The target is the bacterial addiction module toxin RelE.

Target sequence: MKGDEERPLRRLEFMGSSRKDLIAFPDEARQDVGYALFLAQQGARAPSAKILKGFGGGGVVEIVEDHDGDTYRCVYTVRLERAVYVLHAFKKKSKRGIETPKHDMDLIRSRLREAEEHDRAADL

Starting nanobody, numbered sequentially along its chain: QLQLVESGGGLVQAGGSMRLSCAASGTNYIFLMGWHRQAPGKQRELVAKIGVKYTEYDDSVKGRFTISRDNTKNTVYLQMNSLKVEDTAVYYCAALSFDDQNYEYWGQGTQVTVSS

Computed backbone of the complex, before any changes:
């Protein structure tokens, strides 16, 4: 019986349209992302999840799931206290030589700021 | 909307086997399914959970219980072998979903009683 009794699970908080965008992933990719997010709620990190560069040292993580030649990505926060905030879910087509489009990066930045404000405004 | 229905519980002698089933119906954005149990006077505890490429078991059931999932039917199974009196509990099916009404869903539970 002496198991886990500590670590409250942080809830998932979906910013903007991120839930709708994630639901639109192919079933297997969506389920693999869901498991990775579940691990994140427990303070763990799935093998498919890597720190997203450009956001100041590891507070923003990207899940990467390959499916049928396309890459599906889901970006979330790991250092906010109230929740794991899901910032953006999107498909990166197998195109040559392109990083995440400015549009997607700008959206992630905007939603990160919203998530930080949400977390700071906490009713503790 | 999403509903979970357990079946397969009952009375079994120690050392015996039993298979539980849980079927999900309704909106289908489930990404994780599993079994929990609650023994009399105890808190509900994880027994096993299963995703697409992942299974996890409580240490007390490893090697004796096997979780499996039929994704085409959104059905999860718990094969319980080498049952012990300590396994007596109400067993609950649980699912996590991206459904926008609730994240976590539970069945009503099925009683498993292991007699010595």
């Amino acid at each position: 019986m002496k198991g886990d009794e500590e670590r409250p699970l942080r809830r998932l908080e979906f910013m903007g349209s991120s839930r709708k965008d994630l639901i639109a992933f192919p079933d297997e990719a969506r389920q693999d992302v869901g498991y990775a997010l579940f691990l994140a709620q427990q303070g763990a990190r799935a093998p498919s999840a890597k720190i997203l560069k450009g956001f100041g040292g590891g507070g923003v993580v990207e899940i990467v799931e390959d499916h049928d030649g396309d890459t599906y990505r889901c970006v979330y926060t790991v250092r906010l206290e109230r929740a794991v905030y899901v910032l953006h879910a999107f498909k990166k087509k197998s195109k040559r030589g392109i990083e995440t489009p400015k549009h997607d990066m700008d959206l992630i930045r905007s939603r990160l700021r919203e998530a930080e404000e949400h977390d700071r405004a906490a009713d503790l | 909307q999403l509903q979970l229905v357990e079946s397969g519980g009952g009375l079994v002698q120690a050392g015996g086997s039993m298979r539980l089933s849980c079927a999900a119906s309704g909106t289908n954005y489930i990404f994780l399914m599993g079994w929990h149990r609650q023994a009399p006077g105890k808190q509900r505890e994880l027994v096993a959970k299963i995703g697409v490429k992942y299974t996890e078991y409580d240490d007390s059931v490893k090697g004796r219980f096997t979780i499996s999932r039929d994704n085409t039917k959104n059905t999860v199974y718990l094969q319980m072998n080498s049952l012990k009196v300590e396994d007596t509990a109400v067993y609950y099916c649980a699912a996590l979903s991206f459904d926008d009404q609730n994240y976590e869903y539970w069945g009503q539970g099925t009683q498993v009683t292991v007699s010595s």

All structures and binding outcomes here are computed predictions, not measurements.

## Trial 1: G51A and Y54N

With G51A and Y54N in CDR2, computed binding goes up. Gly51 has no stable contact, whereas Ala51 rests against target Tyr35, and position 54 still reaches that tyrosine as asparagine. The added methyl group may improve the fit around the ring, although the two effects are not separated. Both mutations enter the baseline.

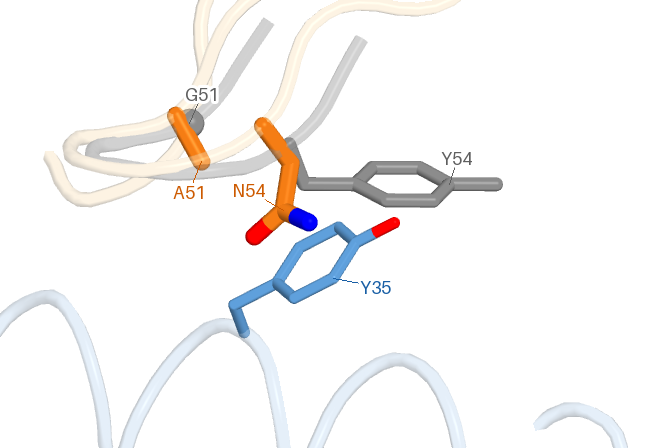
Y54N and G51A beside target Tyr35, with old side chains in gray, new ones in orange and target residues in blue. Throughout, dashed lines are the polar contacts of just the one model drawn; the text goes by what most predictions agree on, which may be fewer bonds.

## Trial 2: L96I and F98M

The CDR3 mutations L96I and F98M make the modelled interaction much weaker. Ile96 keeps the contact with target Phe38. Phe98, however, lies against target Phe14, Leu22, Ile23, Arg30, Gly34 and Leu37, while Met98 only grazes that area and loses the backbone hydrogen bond to target Arg19. The nanobody shifts. A flexible chain probably substitutes poorly for the broad ring.

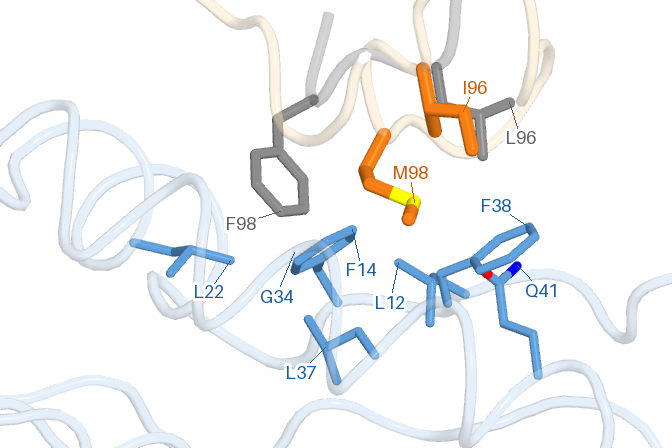
F98M and L96I, with target residues including Phe14, Leu22, Leu37 and Phe38.

## Trial 3: Y29R and D100S

A variant carrying Y29R and D100S badly underperforms the baseline in silico. Tyr29 in CDR1 ordinarily covers target Ile23 and Arg30, and Asp100 brushes target Arg19. The variant has no reliably predicted placement, so its contacts are unknown. Adding positive charge and removing negative charge near these arginines may be unfavorable.

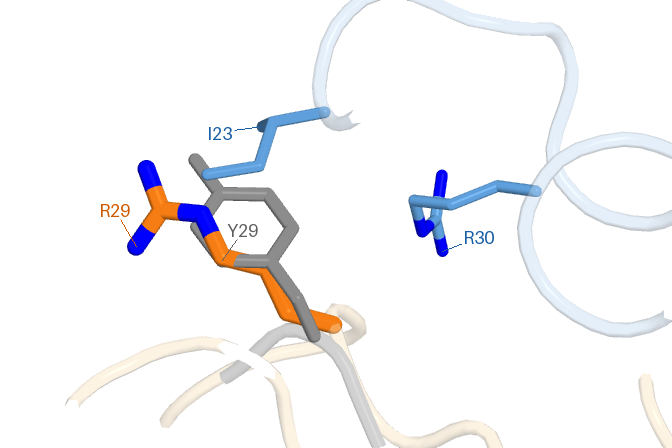
Y29R, shown with target Ile23 and Arg30.

## Trial 4: Y29N and N54Y

Combining Y29N with the reversion N54Y lowers computed binding. Asn29 retains target Ile23 but no longer reaches Arg30, while Tyr54 stays on target Tyr35. The nanobody moves, and its Lys53 trades a salt bridge with target Asp32 for one with Glu65. Losing an aromatic face against the arginine is a plausible cost.

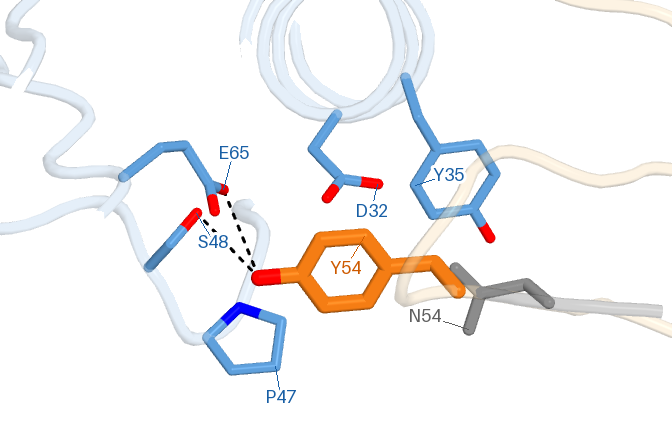
N54Y, with target residues including Asp32, Tyr35 and Glu65.

## Trial 5: L32Y and D100E

With L32Y and D100E, the nanobody is expected to be a much weaker binder. In the baseline, Leu32 sits against target Tyr35 and Phe38, and Asp100 makes only marginal contact. No dependable complex emerges for the variant, so crowding by the larger Tyr32 remains a conjecture.

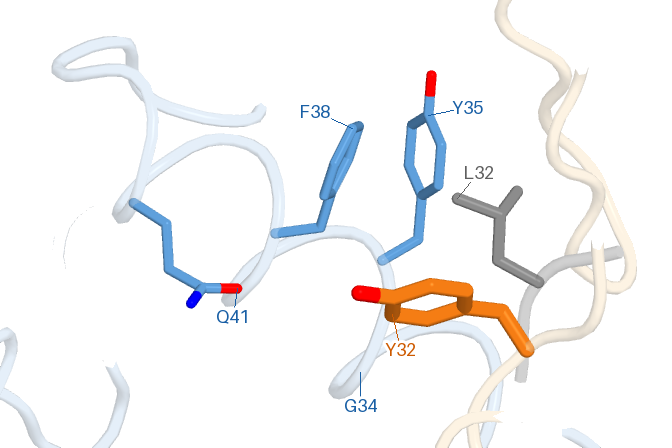
L32Y, shown with target Gly34, Tyr35, Phe38 and Gln41.

## Trial 6: V52S and Q101P

V52S and Q101P together strengthen the modelled interaction. Ser52 stays against target Glu28 and forms a backbone hydrogen bond to Gln31. Pro101 meets target Phe14, where glutamine had no steady partner, and neighboring Asn102 now touches target Arg11 and hydrogen-bonds to the Leu12 backbone. Proline may hold CDR3 in a shape that suits this target strand. Both mutations are carried forward.

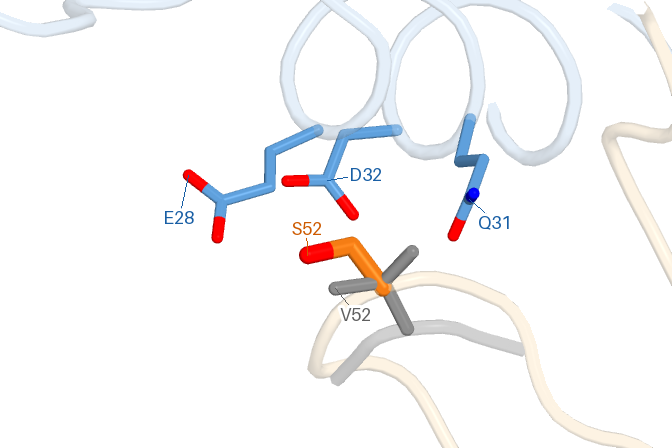
V52S beside target Glu28, Gln31 and Asp32.

## Trial 7: A51T and P101F

After A51T and P101F, computed binding falls sharply. Phe101 reaches more of the target than proline does, adding Leu12, Gly34 and Leu37, but the nanobody is displaced. In CDR2, Thr51 and Ser52 lose interactions with target Gln31, Asn54 leaves target Tyr35, and Lys49 leaves target Phe38. The added bulk appears to cost this loop its fit.

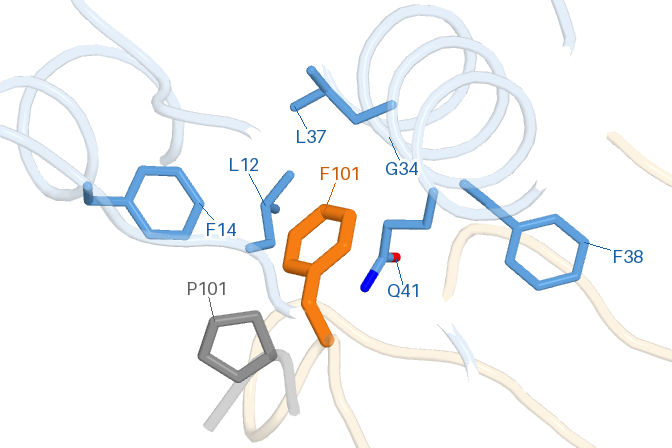
P101F, with target residues including Leu12, Phe14, Gly34 and Leu37.

## Trial 8: I30T and L32P

The CDR1 pair I30T and L32P underperforms by a wide margin in silico. Thr30 gains hydrogen bonds to target Arg30 and Gln31, but Pro32 abandons target Tyr35 and Phe38 for Gln31 and Gly34 as the binding geometry changes. The new polar contacts probably cannot repay the lost hydrophobic packing, and proline may also distort the backbone.

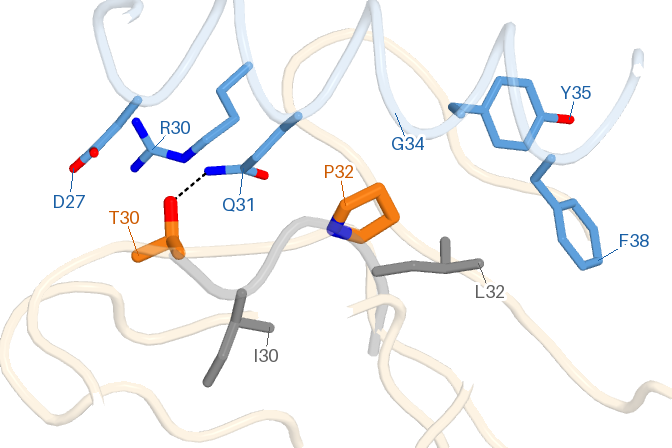
L32P and I30T, with target residues including Arg30, Gln31, Tyr35 and Phe38.

## Trial 9: L96I and P101G

L96I paired with P101G is expected to give a far weaker binder. Ile96 still meets target Phe38, but Gly101 gives up target Phe14 and merely skims Arg19. Phe98 also loses target Leu37, and Asn102 loses target Arg11. Glycine may loosen a loop that proline organizes, though the branching of Ile96 could also contribute.

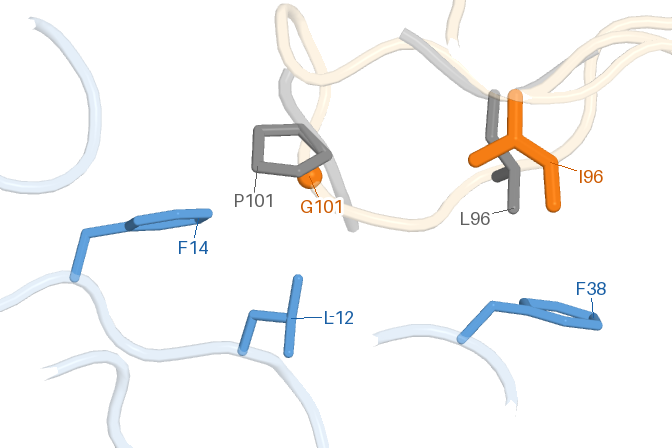
P101G and L96I near target Leu12, Phe14 and Phe38.

## Trial 10: F31Y and N54S

F31Y and N54S leave computed binding about level. Tyr31 keeps a ring on target Gly34 and also touches Gln31. Ser54 remains against target Tyr35 but lacks asparagine's hydrogen bond to Asp32, and the nanobody's Asn28 loses its backbone bond to target Arg30. Small gains and losses may cancel, and the baseline stands.

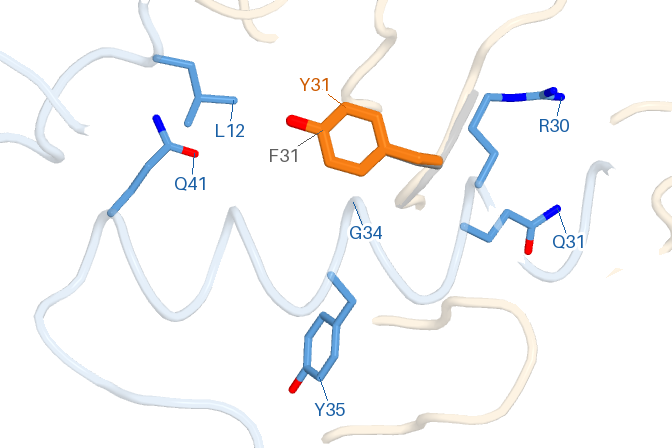
F31Y, with target residues including Gln31, Gly34 and Tyr35.

## Trial 11: I30L and S52R

The variant with I30L and S52R outperforms the baseline in silico. Leu30, like isoleucine, hardly touches target Gln31. Arg52 replaces serine's backbone hydrogen bond with salt bridges to target Glu28 and Asp32, and the nanobody's Lys53 also pairs with Asp32. Charge complementarity with this acidic helix face is the likeliest explanation, although S52R is not tested alone. Both mutations join the baseline.

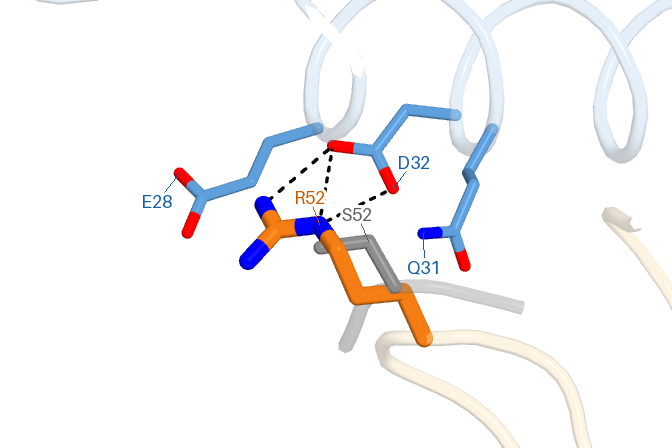
S52R beside target Glu28, Gln31 and Asp32.

## Trial 12: L96Y and N102D

With L96Y and N102D, the modelled interaction gets weaker. Tyr96 keeps target Phe38 and adds Leu9. Asp102 preserves the hydrogen bond to the target's Leu12 backbone and gains one to Gln41, but stops packing against Leu12. The nanobody also shifts, and these mixed changes do not clearly explain the decline.

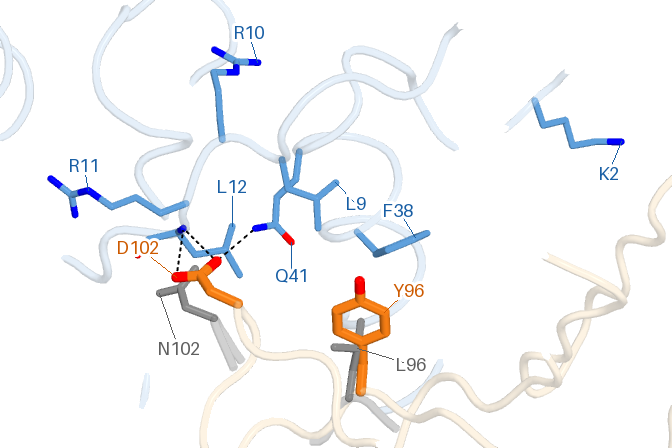
N102D and L96Y, with target residues including Leu9, Leu12, Phe38 and Gln41.

## Trial 13: R52N and N102F

R52N and N102F send computed binding steeply down. Asn52 hydrogen-bonds to target Gln31 and Asp32 but, being neutral, cannot keep arginine's salt bridges. Phe102 makes only glancing contact with target Leu12 and Gln41, and the bond to the Leu12 backbone disappears. Both loops thus give up polar interactions, and either loss could matter.

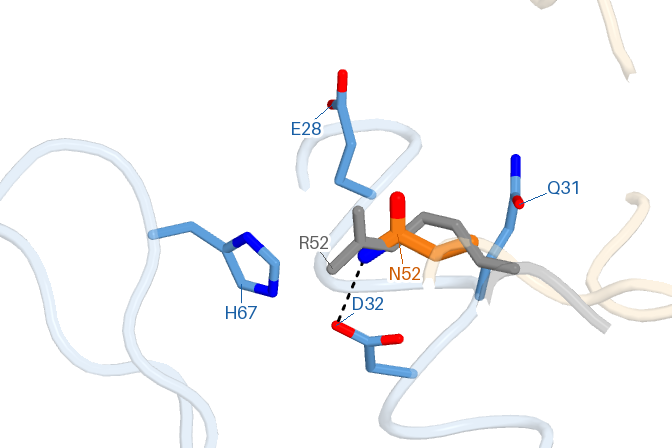
R52N near target Glu28, Gln31, Asp32 and His67.

## Trial 14: N28E and F31N

A nanobody bearing N28E and F31N is expected to be a much weaker binder. Glu28 retains the backbone hydrogen bond to target Arg30. Asn31 bonds to the backbone of target Gly34 but loses Gln31, and Pro101 slips off target Leu12. Glycine leaves a flat patch on a helix, which a ring probably covers better than a small amide does.

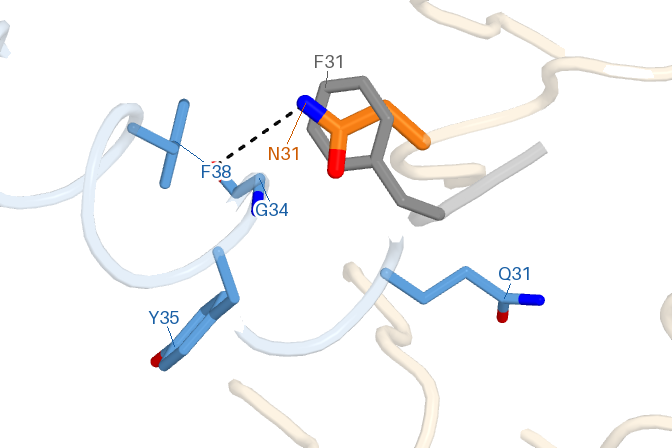
F31N beside target Gln31, Gly34, Tyr35 and Phe38.

## Trial 15: N54Y and P101M

The combination of N54Y and P101M underperforms in silico. Position 54 contacts target Tyr35 as before. Met101 keeps target Leu12 but exchanges Phe14 for Gly34 and Leu37, and the repositioned nanobody loses the bond from its Asn28 to target Arg30. As with phenylalanine, longer reach at 101 seems not to replace proline's compact rigidity.

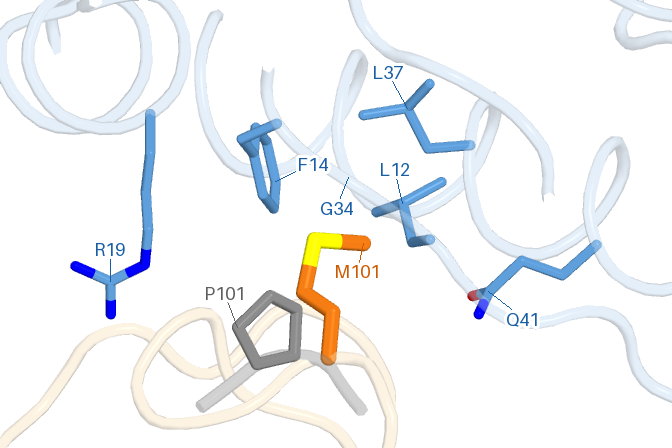
P101M, with target residues including Leu12, Phe14, Gly34 and Leu37.

## Trial 16: R52N and N102H

When R52N is paired with N102H, the modelled interaction becomes far weaker. Asn52 again exchanges salt bridges for hydrogen bonds, and His102 finds no lasting contact. The nanobody moves, and its Phe98 and Asp99 lose their backbone bonds to target Arg19. Since R52N both times accompanies a mutation at 102, their shares of the loss remain unresolved.

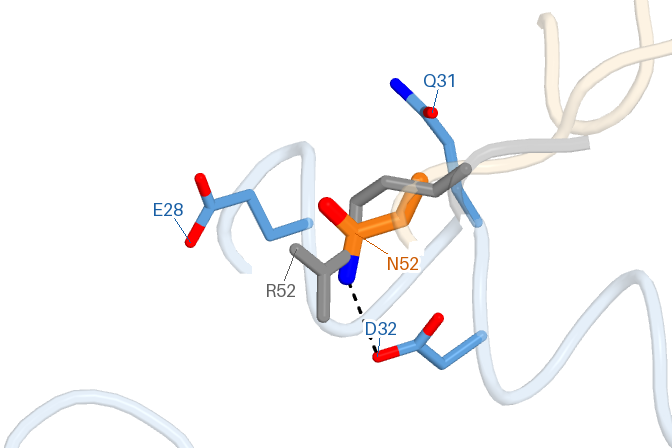
R52N beside target Glu28, Gln31 and Asp32.

## Trial 17: F31Y and N54Y

With F31Y and N54Y, computed binding is essentially unchanged, and the baseline is retained. Tyr31 covers target Gln31 and Gly34 just as phenylalanine does, and Tyr54 keeps target Tyr35. Phe98 regains target Phe14 and Leu37 without evident benefit. This tolerance suggests that the partner mutations mattered more in the earlier N54Y trials.

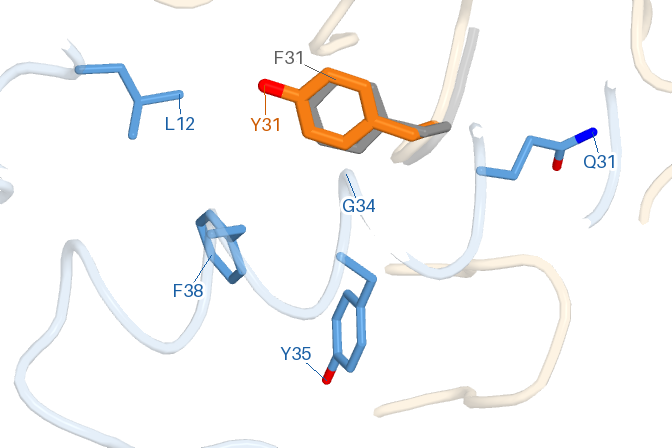
F31Y, with target residues including Gln31, Gly34 and Phe38.

## Trial 18: F31L and F98Y

F31L and F98Y greatly weaken the modelled interaction. Leu31 keeps target Gly34 but loses Gln31, and the nanobody's Leu32 leaves target Tyr35. Tyr98 remains well surrounded and adds a hydrogen bond to the target's Gly34 backbone. The contacts do not fully explain so large a drop, but losing the ring at 31 or burying a hydroxyl at 98 could contribute.

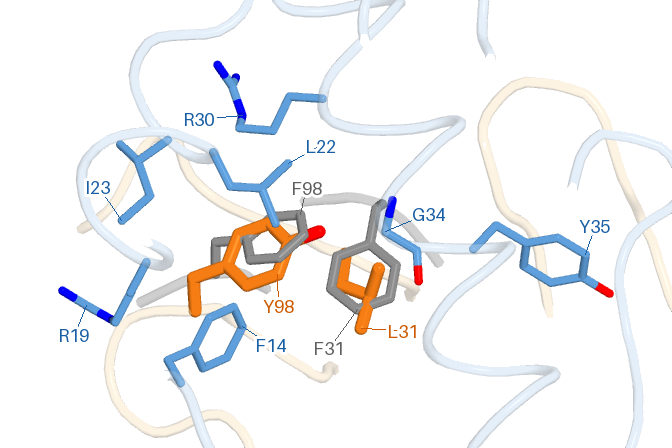
F98Y and F31L, with target residues including Phe14, Leu22, Gly34 and Tyr35.

## What RelE wants from a binder

The best design is the baseline from trial 11, carrying I30L, G51A, V52R, Y54N and Q101P relative to the start. Its interface is predicted with confidence, and it is expected to be a much stronger binder than the starting nanobody.

Final sequence: QLQLVESGGGLVQAGGSMRLSCAASGTNYLFLMGWHRQAPGKQRELVAKIARKNTEYDDSVKGRFTISRDNTKNTVYLQMNSLKVEDTAVYYCAALSFDDPNYEYWGQGTQVTVSS

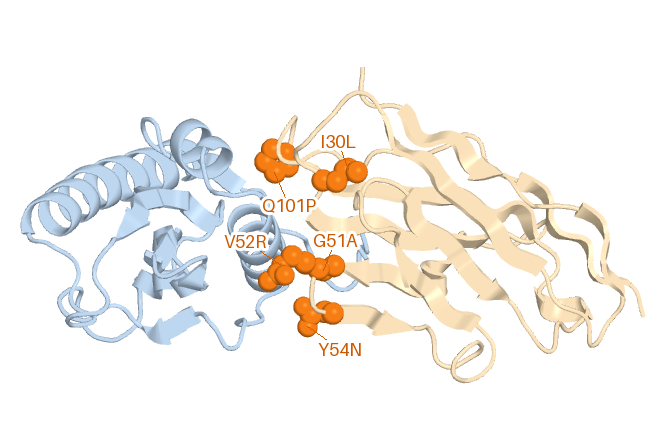
The final complex, with the target in pale blue, the nanobody in pale orange and side chains that differ from the start as orange spheres.

The predictions favor a hydrophobic center with polar anchors on either side. In the center, the binder's Phe98 lies against target Leu22, Arg30 and Gly34, Tyr29 covers target Ile23 and Arg30, and phenylalanine or tyrosine at 31 covers target Gly34. Leucines at binder positions 32 and 96 meet target Phe38, and a small Ala51 fits against target Tyr35.

On one side, the models prefer positive charge, with Arg52 facing target Glu28 and Asp32, supported by Lys53. On the other, they prefer Pro101 against target Leu12 and Phe14, with Asn102 bonding to the Leu12 backbone and the backbone of binder residues 98 and 99 holding target Arg19. Binder position 54 appears permissive, accepting asparagine, serine or tyrosine.

Because mutations come in pairs, these assignments are inferences. Within that limit, the predictions argue against removing the binder's rings at 29, 31 or 98, replacing its leucines at 32 or 96, neutralizing Arg52, or altering Pro101 and Asn102. They also give no reward for extra contacts that come with a displacement of the rest of the interface.